Designing a Minibinder for PTS Sugar Transporter Subunit IIA

The target, subunit IIA of a bacterial PTS sugar transporter, poses a problem of mixed chemistry. Its site combines helical leucines, several arginines, a histidine on a strand and loops with exposed backbone. A binder must cover the nonpolar surface without stranding polar groups that would otherwise bond to water.

Target sequence: MLDPRHIRLSMKAHKKKDAIEELVTILHESGKIGEVQTLVKELLEREKMASTGIGEGIAIPHKLIPGLNDTLMVFGRKKEGVNFDSLDNKPATLFFLILGPEGHNVDHLRLLSKLARILRDPRFRETLQDAGRPEDIISAIRKQEEE

Starting binder, 74 residues: MSLFEIDFDKSIEELVEEFYKQLEEIKKSGKLKDPKKEEVYEEAEKKLKEAVEKYNDIEILVNIYIRYIYLLMP

Co-folded model of the target and the binder:
């Protein structure tokens, strides 16, 4: 599910809007979406309804998209952190953008819940923070899903 | 029942009841003795109620649940 081309280990964003735009742009650069600004607007509107900063340095921007055929996932890391309005007041340093097909709502919600659950493991989070290559991110996720 | 064992095949109404049940279990567990966690619990109840009344959208409800409950569980 997570394509190595959808992994950015050194994001440049400083603010929430920039972080969401940087993550969406990765999908555009890999040819998975045709337009950036409309999707960024929709994700920011989604953020205003309920922030996707879930604490412990994690943000999971997400949305069901009409007309999407497959779930798209992007991983981003910004070690300096970006304010995502998390309740623990910690900036987000690990980002998972998840776009799911509208009509596959149950699968979308299950993926979000599973990801949130495995991210509760501080060893897993540390592995993601310390990863040096995109392949290390993919391997860590696969390994954590097996446990 | 743990936080992330929710059956997403349920209706919105059933999921809201499950979310409130899990919040009540956290309250009964005695793990809210930390004032900051008690404050987060109270905000979670308020936001969940508002989200049901205002949005009635399962994706938003699940996000609010994950956002608030994630910090309350050990």
């Amino acid at each position: 599910m997570l394509d190595p081309r959808h992994i950015r280990l050194s994001m440049k964003a400083h603010k929430k809007k920039d972080a969401i735009e940087e993550l969406v742009t990765i999908l555009h650069e890999s040819g998975k979406i045709g337009e950036v600004q409309t999707l960024v607007k929709e994700l920011l509107e989604r953020e205003k309804m309920a922030s996707t900063g879930i604490g412990e340095g994690i943000a999971i921007p997400h949305k069901l998209i009409p007309g999407l055929n497959d779930t798209l996932m992007v991983f981003g890391r910004k070690k300096e952190g970006v304010n995502f309005d998390s309740l623990d007041n910690k900036p987000a340093t690990l980002f998972f953008l998840i776009l799911g097909p509208e009509g596959h709502n149950v699968d979308h919600l299950r993926l979000l819940s599973k990801l949130a659950r495995i991210l509760r493991d501080p060893r897993f989070r540390e592995t993601l923070q310390d990863a040096g290559r995109p392949e290390d991110i993919i391997s860590a996720i696969r390994k954590q899903e097996e446990e | 029942m743990s936080l992330f064992e929710i059956d997403f095949d349920k209706s919105i109404e059933e999921l809201v009841e499950e979310f409130y049940k899990q919040l009540e279990e956290i309250k009964k567990s005695g793990k809210l003795k930390d004032p900051k966690k008690e404050e987060v619990y109270e905000e979670a109840e308020k936001k969940l109620k508002e989200a049901v009344e205002k949005y009635n959208d399962i994706e938003i409800l699940v996000n609010i649940y994950i956002r608030y409950i994630y910090l309350l569980m050990p």

Nothing here has been tested at the bench, and all structures and binding outcomes are model predictions. Each mutant is built on, and compared with, the best design so far, called the working design. Edited residues always belong to the binder.

1. Tyr55Trp and Asn63Tyr enlarge side chains in the second and third helices. Tyr55 rests on target Met49, while Asn63 lies against target Arg46 and His62 and hydrogen-bonds to the backbone of Ala50 and Ser51. Predicted affinity decreases sharply, and the starting design is retained. No reliable complex emerges. A ring may not fit where the small amide sat, though the tryptophan could also be responsible.

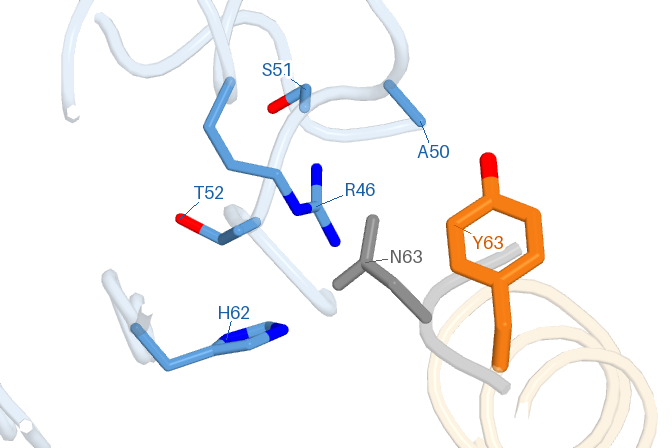
Asn63Tyr beside target Arg46, Ala50, Ser51 and His62, with the old side chain gray, the new one orange and target residues blue. These views use one predicted model apiece and draw its polar contacts as dashes; the description keeps to bonds found in a majority of the models.

2. Ile66Leu and Arg67Glu alter neighbors in the third helix. Ile66 contacts target Ile54, Leu112 and Ala116; Arg67 touches target Leu87 and hydrogen-bonds to Ser51 and the backbone of Gly53 and Asp85. The calculation strongly disfavors this mutant, which is dropped. Its placement is uncertain, but charge reversal is the likelier cause, since glutamate cannot donate hydrogen bonds to backbone carbonyls.

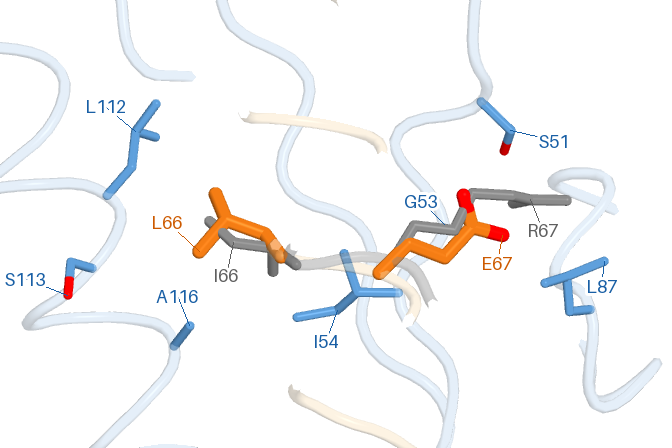
Arg67Glu and Ile66Leu near target Ser51, Gly53, Ile54, Leu112 and Ala116.

3. Leu3Ile and Ile60Met exchange one hydrophobic residue for another. Leu3, in the N-terminal loop, grazes target Arg120, and Ile60, in the third helix, leans on target Met49. The mutant is expected to be a weaker binder and is set aside. With no dependable structure, the loss cannot be traced to either edit.

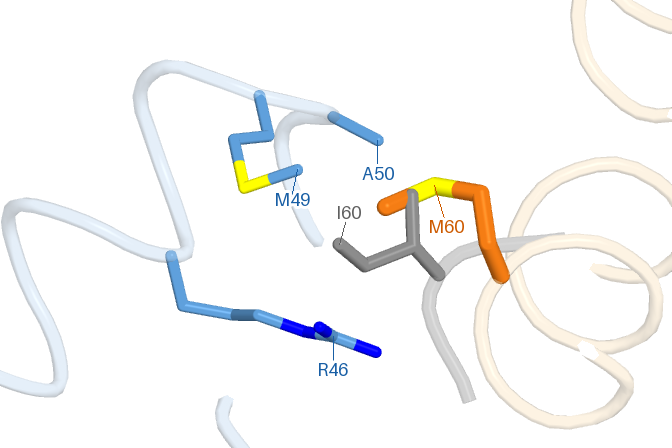
Ile60Met with target Arg46, Met49 and Ala50.

4. Phe8Gln and Tyr70Arg replace aromatic rings with polar chains. Phe8, in the N-terminal loop, covers target Leu109, Arg110 and Ser113. Tyr70, in the third helix, contacts target Ile54 and Glu56 and hydrogen-bonds to the backbone of Leu119 and Arg120. Predicted affinity decreases, so neither edit is kept. The model cannot settle on a binding mode, perhaps because flexible polar chains cover these surfaces less well than flat rings.

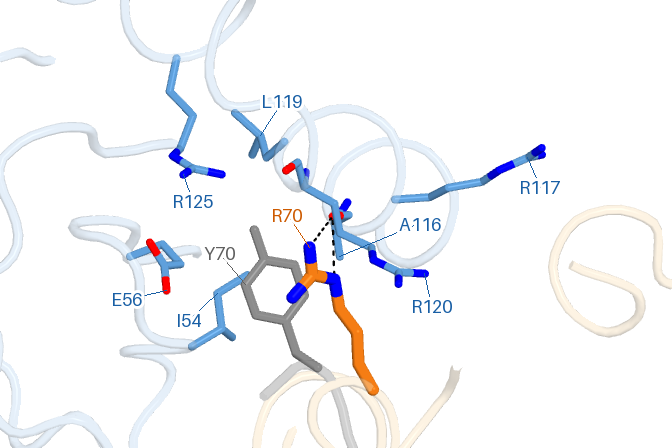
Tyr70Arg among target Ile54, Glu56, Leu119 and Arg120.

5. Ile60Val and Tyr70Phe remove a methyl group from the residue on target Met49 and the hydroxyl from the ring beside target Leu119 and Arg120. The calculation favors this mutant, and it becomes the working design. Val60 touches target Arg46 as well as Met49. Phe70 gives up the side-chain hydrogen bonds but adds packing against target Gly55, Ala116 and Leu119, while binder Asp9 loses its salt bridge to target Arg110. Better nonpolar contact may outweigh the polar losses, although the edits cannot be credited separately.

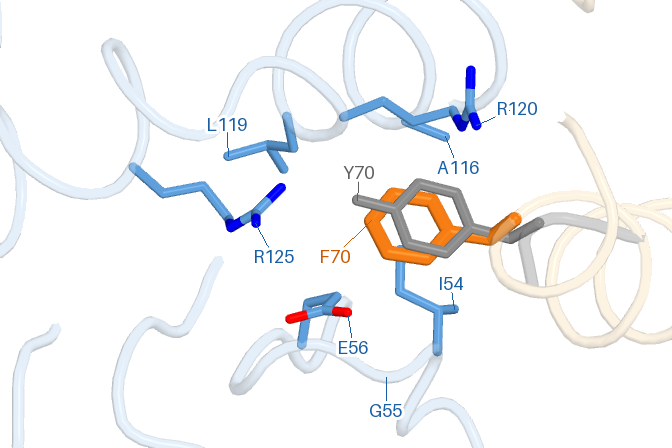
Tyr70Phe with target Ile54, Gly55, Ala116, Leu119 and Arg120.

6. Phe8Leu shrinks the side chain on target Leu109, Arg110 and Ser113, and Glu59Asp shortens an acid in the third helix. Glu59 hydrogen-bonds to target His108 and the backbone of Lys63 and Leu64. This mutant is expected to bind more weakly and is not adopted. Leu8 trades target Ser113 for Val106. Asp59 forms a salt bridge with target Arg46 and a hydrogen bond with His62, but loses the glutamate's bonds, probably for lack of reach. A new salt bridge is no guarantee of improvement.

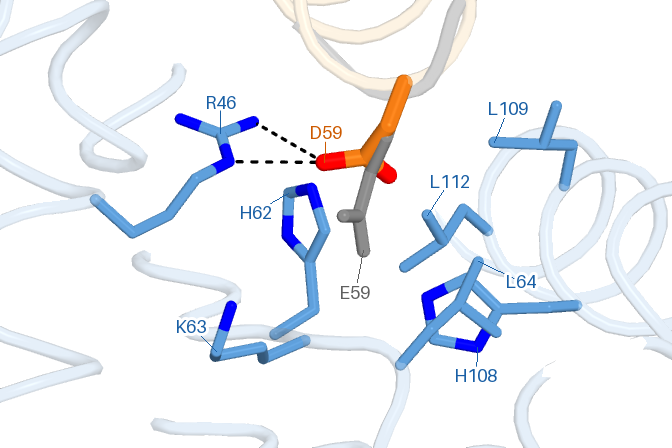
Glu59Asp near target Arg46, His62, Lys63, Leu64 and His108.

7. Ile58Phe places a ring where the third helix meets target Leu109, and Phe70Tyr restores the hydroxyl near target Leu119 and Arg120. Predicted affinity decreases steeply; the working design stands. No trustworthy complex is found. Because the starting design accommodates Tyr70, crowding by Phe58 is the more plausible explanation.

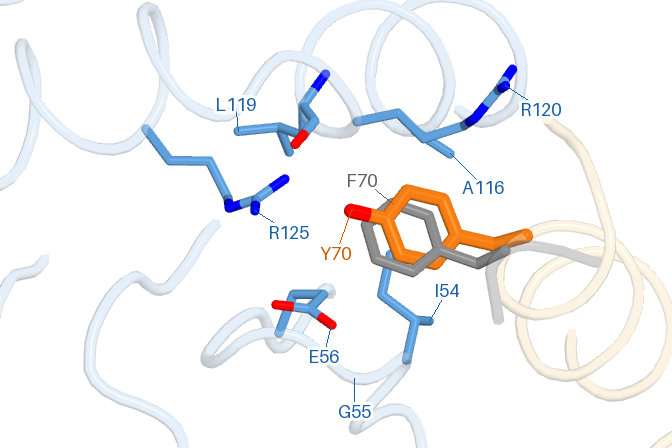
Phe70Tyr beside target Ile54, Glu56, Leu119 and Arg120.

8. Gln22Ile changes a first-helix residue with no persistent target contact, and Tyr68Thr removes a third-helix ring that lies on target Leu87. The mutant is expected to be a much stronger binder, and both edits are carried forward. Neither new residue holds a steady contact. Binder Val40 and Glu43 now meet target Leu87, and Phe4 gains contact with target Ala116, while Ile66 and Arg67 lose some interactions. Removing the ring may let the second helix approach, or Ile22 may stabilize the fold; the contacts leave the size of the gain unexplained.

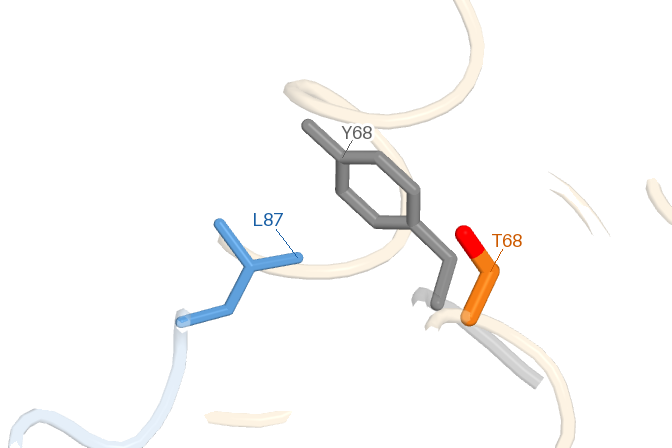
Tyr68Thr next to target Leu87.

9. Ile69Tyr and Pro74Asn lie toward the C terminus. Ile69, in the third helix, only brushes target Arg120, whereas the backbone of the terminal Pro74 hydrogen-bonds to it. The pair is heavily disfavored by the calculation and is discarded. Both new residues make only glancing contacts, and binder Phe70 loses its packing on target Ala116 and its backbone bond to Arg120. The added bulk at position 69 may displace its neighbor.

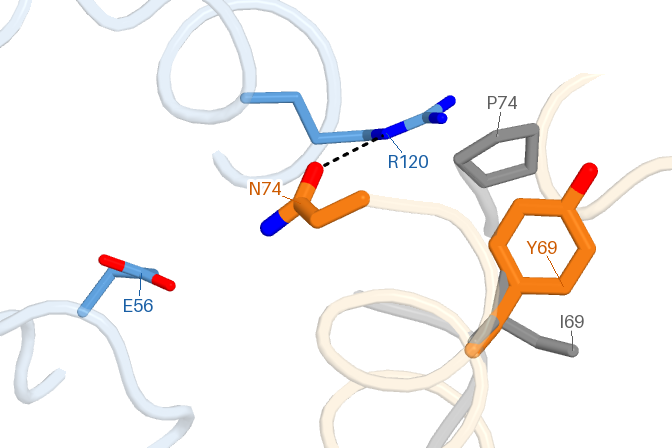
Pro74Asn and Ile69Tyr near target Glu56 and Arg120.

10. Phe19Met alters a first-helix residue without lasting target contact, and Val62Ile enlarges a third-helix residue on target Leu109. A weaker binder is expected, so the working design is unchanged. Ile62 still meets target Leu109, but binder Phe8 shifts from target Ser113 toward Val106. Losing the ring at position 19 might loosen the binder's own packing, although the contacts do not establish this.

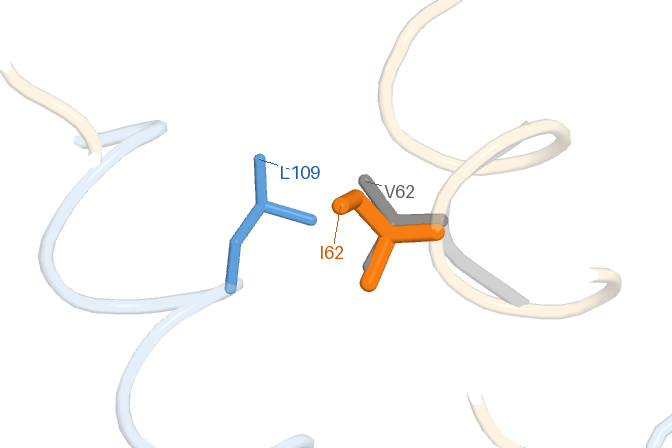
Val62Ile against target Leu109.

11. Val16Ala trims a first-helix residue that has no regular target contact, and Pro74Asn again replaces the proline bonded to target Arg120. Predicted affinity increases, making this the working design. Ala16 stays clear of the target, and Asn74 only skims target Glu56 and Arg120, so the interface offers no clear reason. Alanine's preference for helices may help. Asn74 is evidently tolerable, which points to Tyr69 as the liability in mutant 9.

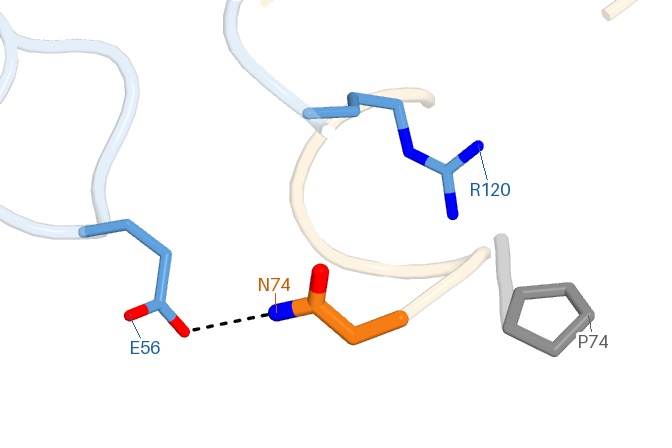
Pro74Asn with target Glu56 and Arg120.

12. Val62Ile and Ile66Leu reshape successive turns of the third helix, where Val62 touches target Leu109 and Ile66 touches target Leu112 and Ser113. Predicted affinity is essentially unchanged, and the edits are not taken up. Ile62 keeps its contact, and Leu66 also reaches target Ala116. This nonpolar stretch seems to accept similar aliphatic chains, which casts more suspicion on Glu67 in mutant 2 and Met19 in mutant 10.

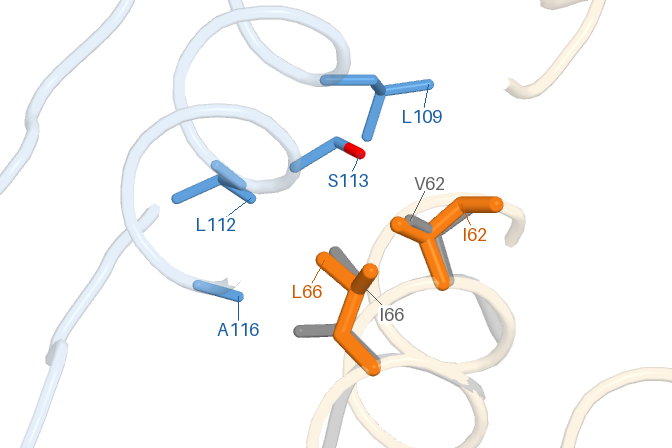
Ile66Leu and Val62Ile along target Leu109, Leu112, Ser113 and Ala116.

13. Ile69Tyr is now paired with Met73Leu at the end of the third helix. Ile69 has no stable target contact in the working design, and the backbone of Met73 hydrogen-bonds to target Arg120. The calculation disfavors the mutant, and it is left behind. Leu73 preserves that bond, but binder Phe4 loses its backbone bond to target Ser113, and Phe70 again leaves target Ala116. The recurrence suggests that Tyr69 disturbs the neighboring ring.

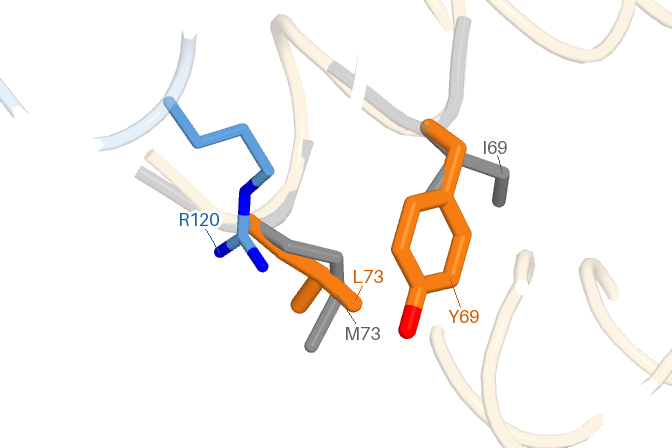
Met73Leu and Ile69Tyr beside target Arg120.

14. Lys47Val and Arg67Leu replace positive charges with hydrocarbon. Lys47, in the second helix, scarcely reaches target Met49; Arg67 hydrogen-bonds to the backbone of target Ser51 and lies against Ile54. The mutant is expected to be a far weaker binder and is abandoned. Its orientation on the target is unresolved. Leucine could supply packing but no side-chain hydrogen bond, a likely cost, though Val47 may contribute.

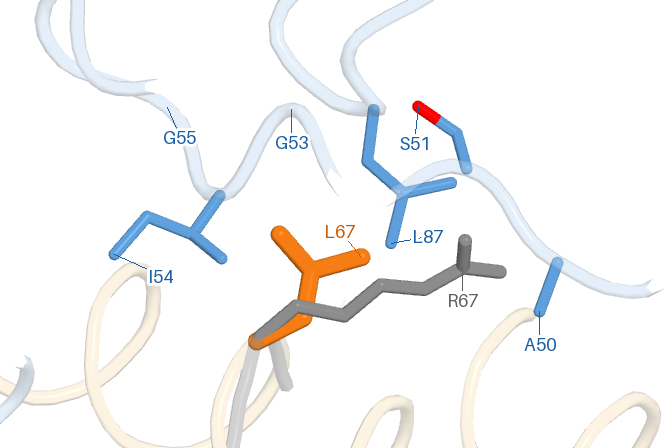
Arg67Leu near target Ser51, Gly53, Ile54 and Leu87.

15. Val52Phe enlarges a second-helix residue lacking steady target contact, and Asn63Ser shortens the residue that touches target His62 and bonds to the backbone of Ser51. The calculation shows no real preference, so the working design remains. Phe52 stays out of the interface, while Ser63 hydrogen-bonds to target Arg46 and His62, and binder Lys47 gains a bond to the backbone of target Met49. A small polar residue can apparently find alternative partners here, as the tyrosine of mutant 1 perhaps cannot.

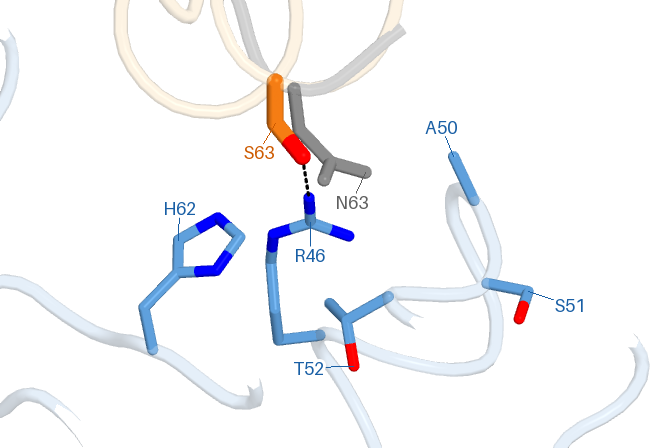
Asn63Ser among target Arg46, Ser51 and His62.

16. Arg67His shortens the side chain bonded to target Ser51, and Phe70Ile removes the ring that spans target Ile54, Ala116, Leu119 and Arg120. Predicted affinity decreases greatly, and neither edit survives. The model gives no credible arrangement of the chains. Histidine probably lacks arginine's reach, and isoleucine the ring's breadth; either shortfall could matter.

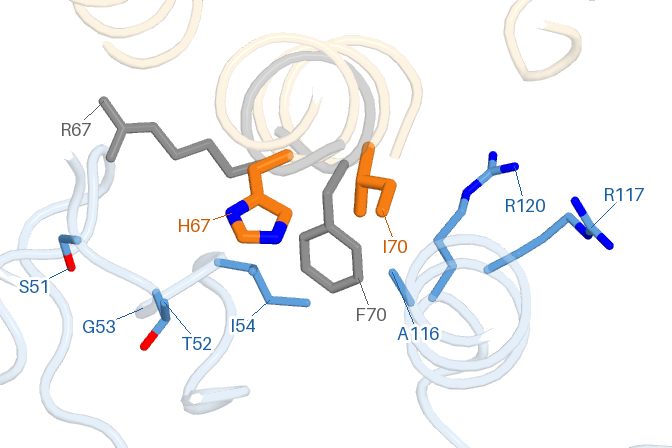
Phe70Ile and Arg67His with target Ser51, Ile54, Ala116 and Arg120.

17. Val60Pro and Ile66Val both fall in the third helix, with Val60 on target Arg46 and Met49 and Ile66 on target Leu112 and Ser113. This mutant is strongly disfavored by the calculation and goes no further. The bound structure is too uncertain to inspect. Proline lacks a backbone NH and may distort the helix, while valine may underfill a space that isoleucine or leucine can occupy.

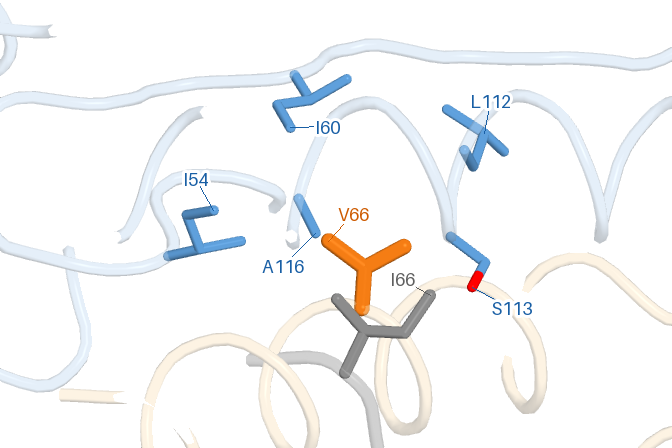
Ile66Val near target Ile54, Leu112, Ser113 and Ala116.

18. Phe8Lys and Leu71Arg introduce positive charges. Phe8 lies over target Leu109, Arg110 and Ser113, and Leu71, in the third helix, contacts target Leu87 and Asp88. A much weaker binder is expected, and the working design is kept. No convincing complex forms in the model. Both edits sacrifice hydrophobic surface, and Lys8 may be repelled by target Arg110; any attraction between Arg71 and target Asp88 seems insufficient.

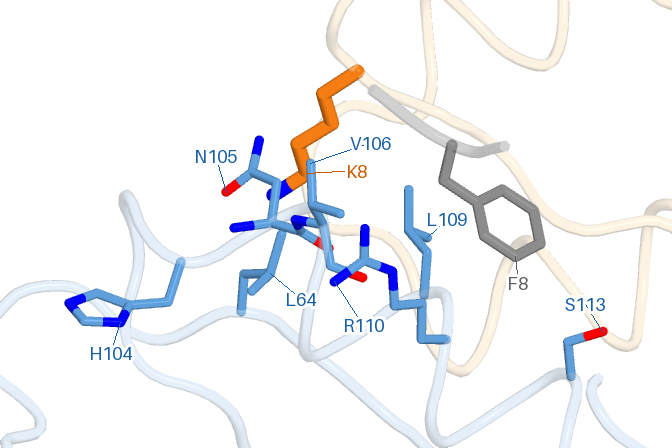
Phe8Lys, laid onto the working design's pose, near target Val106, Leu109, Arg110 and Ser113.

The best design overall is mutant 11, which carries Val16Ala, Gln22Ile, Ile60Val, Tyr68Thr, Tyr70Phe and Pro74Asn. Its interface is modelled with confidence, and it is expected to be a much stronger binder than the starting design.

Final sequence: MSLFEIDFDKSIEELAEEFYKILEEIKKSGKLKDPKKEEVYEEAEKKLKEAVEKYNDIEVLVNIYIRTIFLLMN

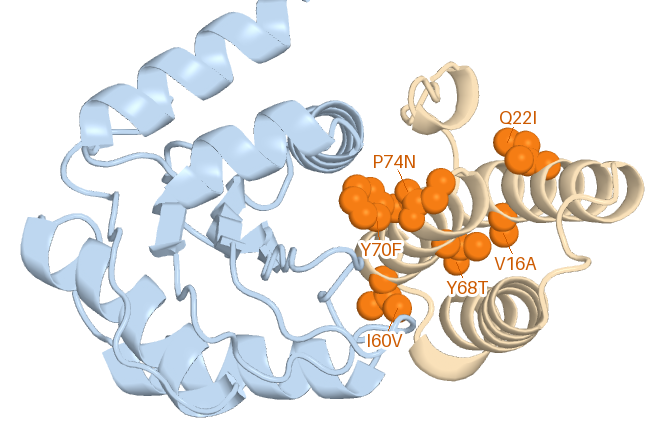
The whole final complex, with the target pale blue, the binder pale orange and side chains that differ from the start as orange spheres.

Because the edits come in pairs, the preferences of single positions remain inferences. The predictions favor a binder whose third helix lays aliphatic residues 58, 62 and 66 along target Leu109 and Leu112, with Val60 on target Met49 and Leu71 on target Leu87. Aromatic rings flank this strip: Phe4 and Phe8 on the target helix running from Leu109 to Arg120, and Phe70 between target Ile54 and Leu119.

Polar residues appear to need the right length. The calculations favor Glu59 for reaching target His108 and the strand backbone, a small asparagine or serine at 63 near target His62, and Arg67 for the backbone of target Ser51. A small residue at 68 accompanies the largest predicted gain, together with Ile22 away from the interface. The changes to avoid are those found in disfavored mutants: rings at 58, 63 or 69, proline at 60, charges in place of Phe8, Phe70 or Leu71, and loss of the arginine at 67.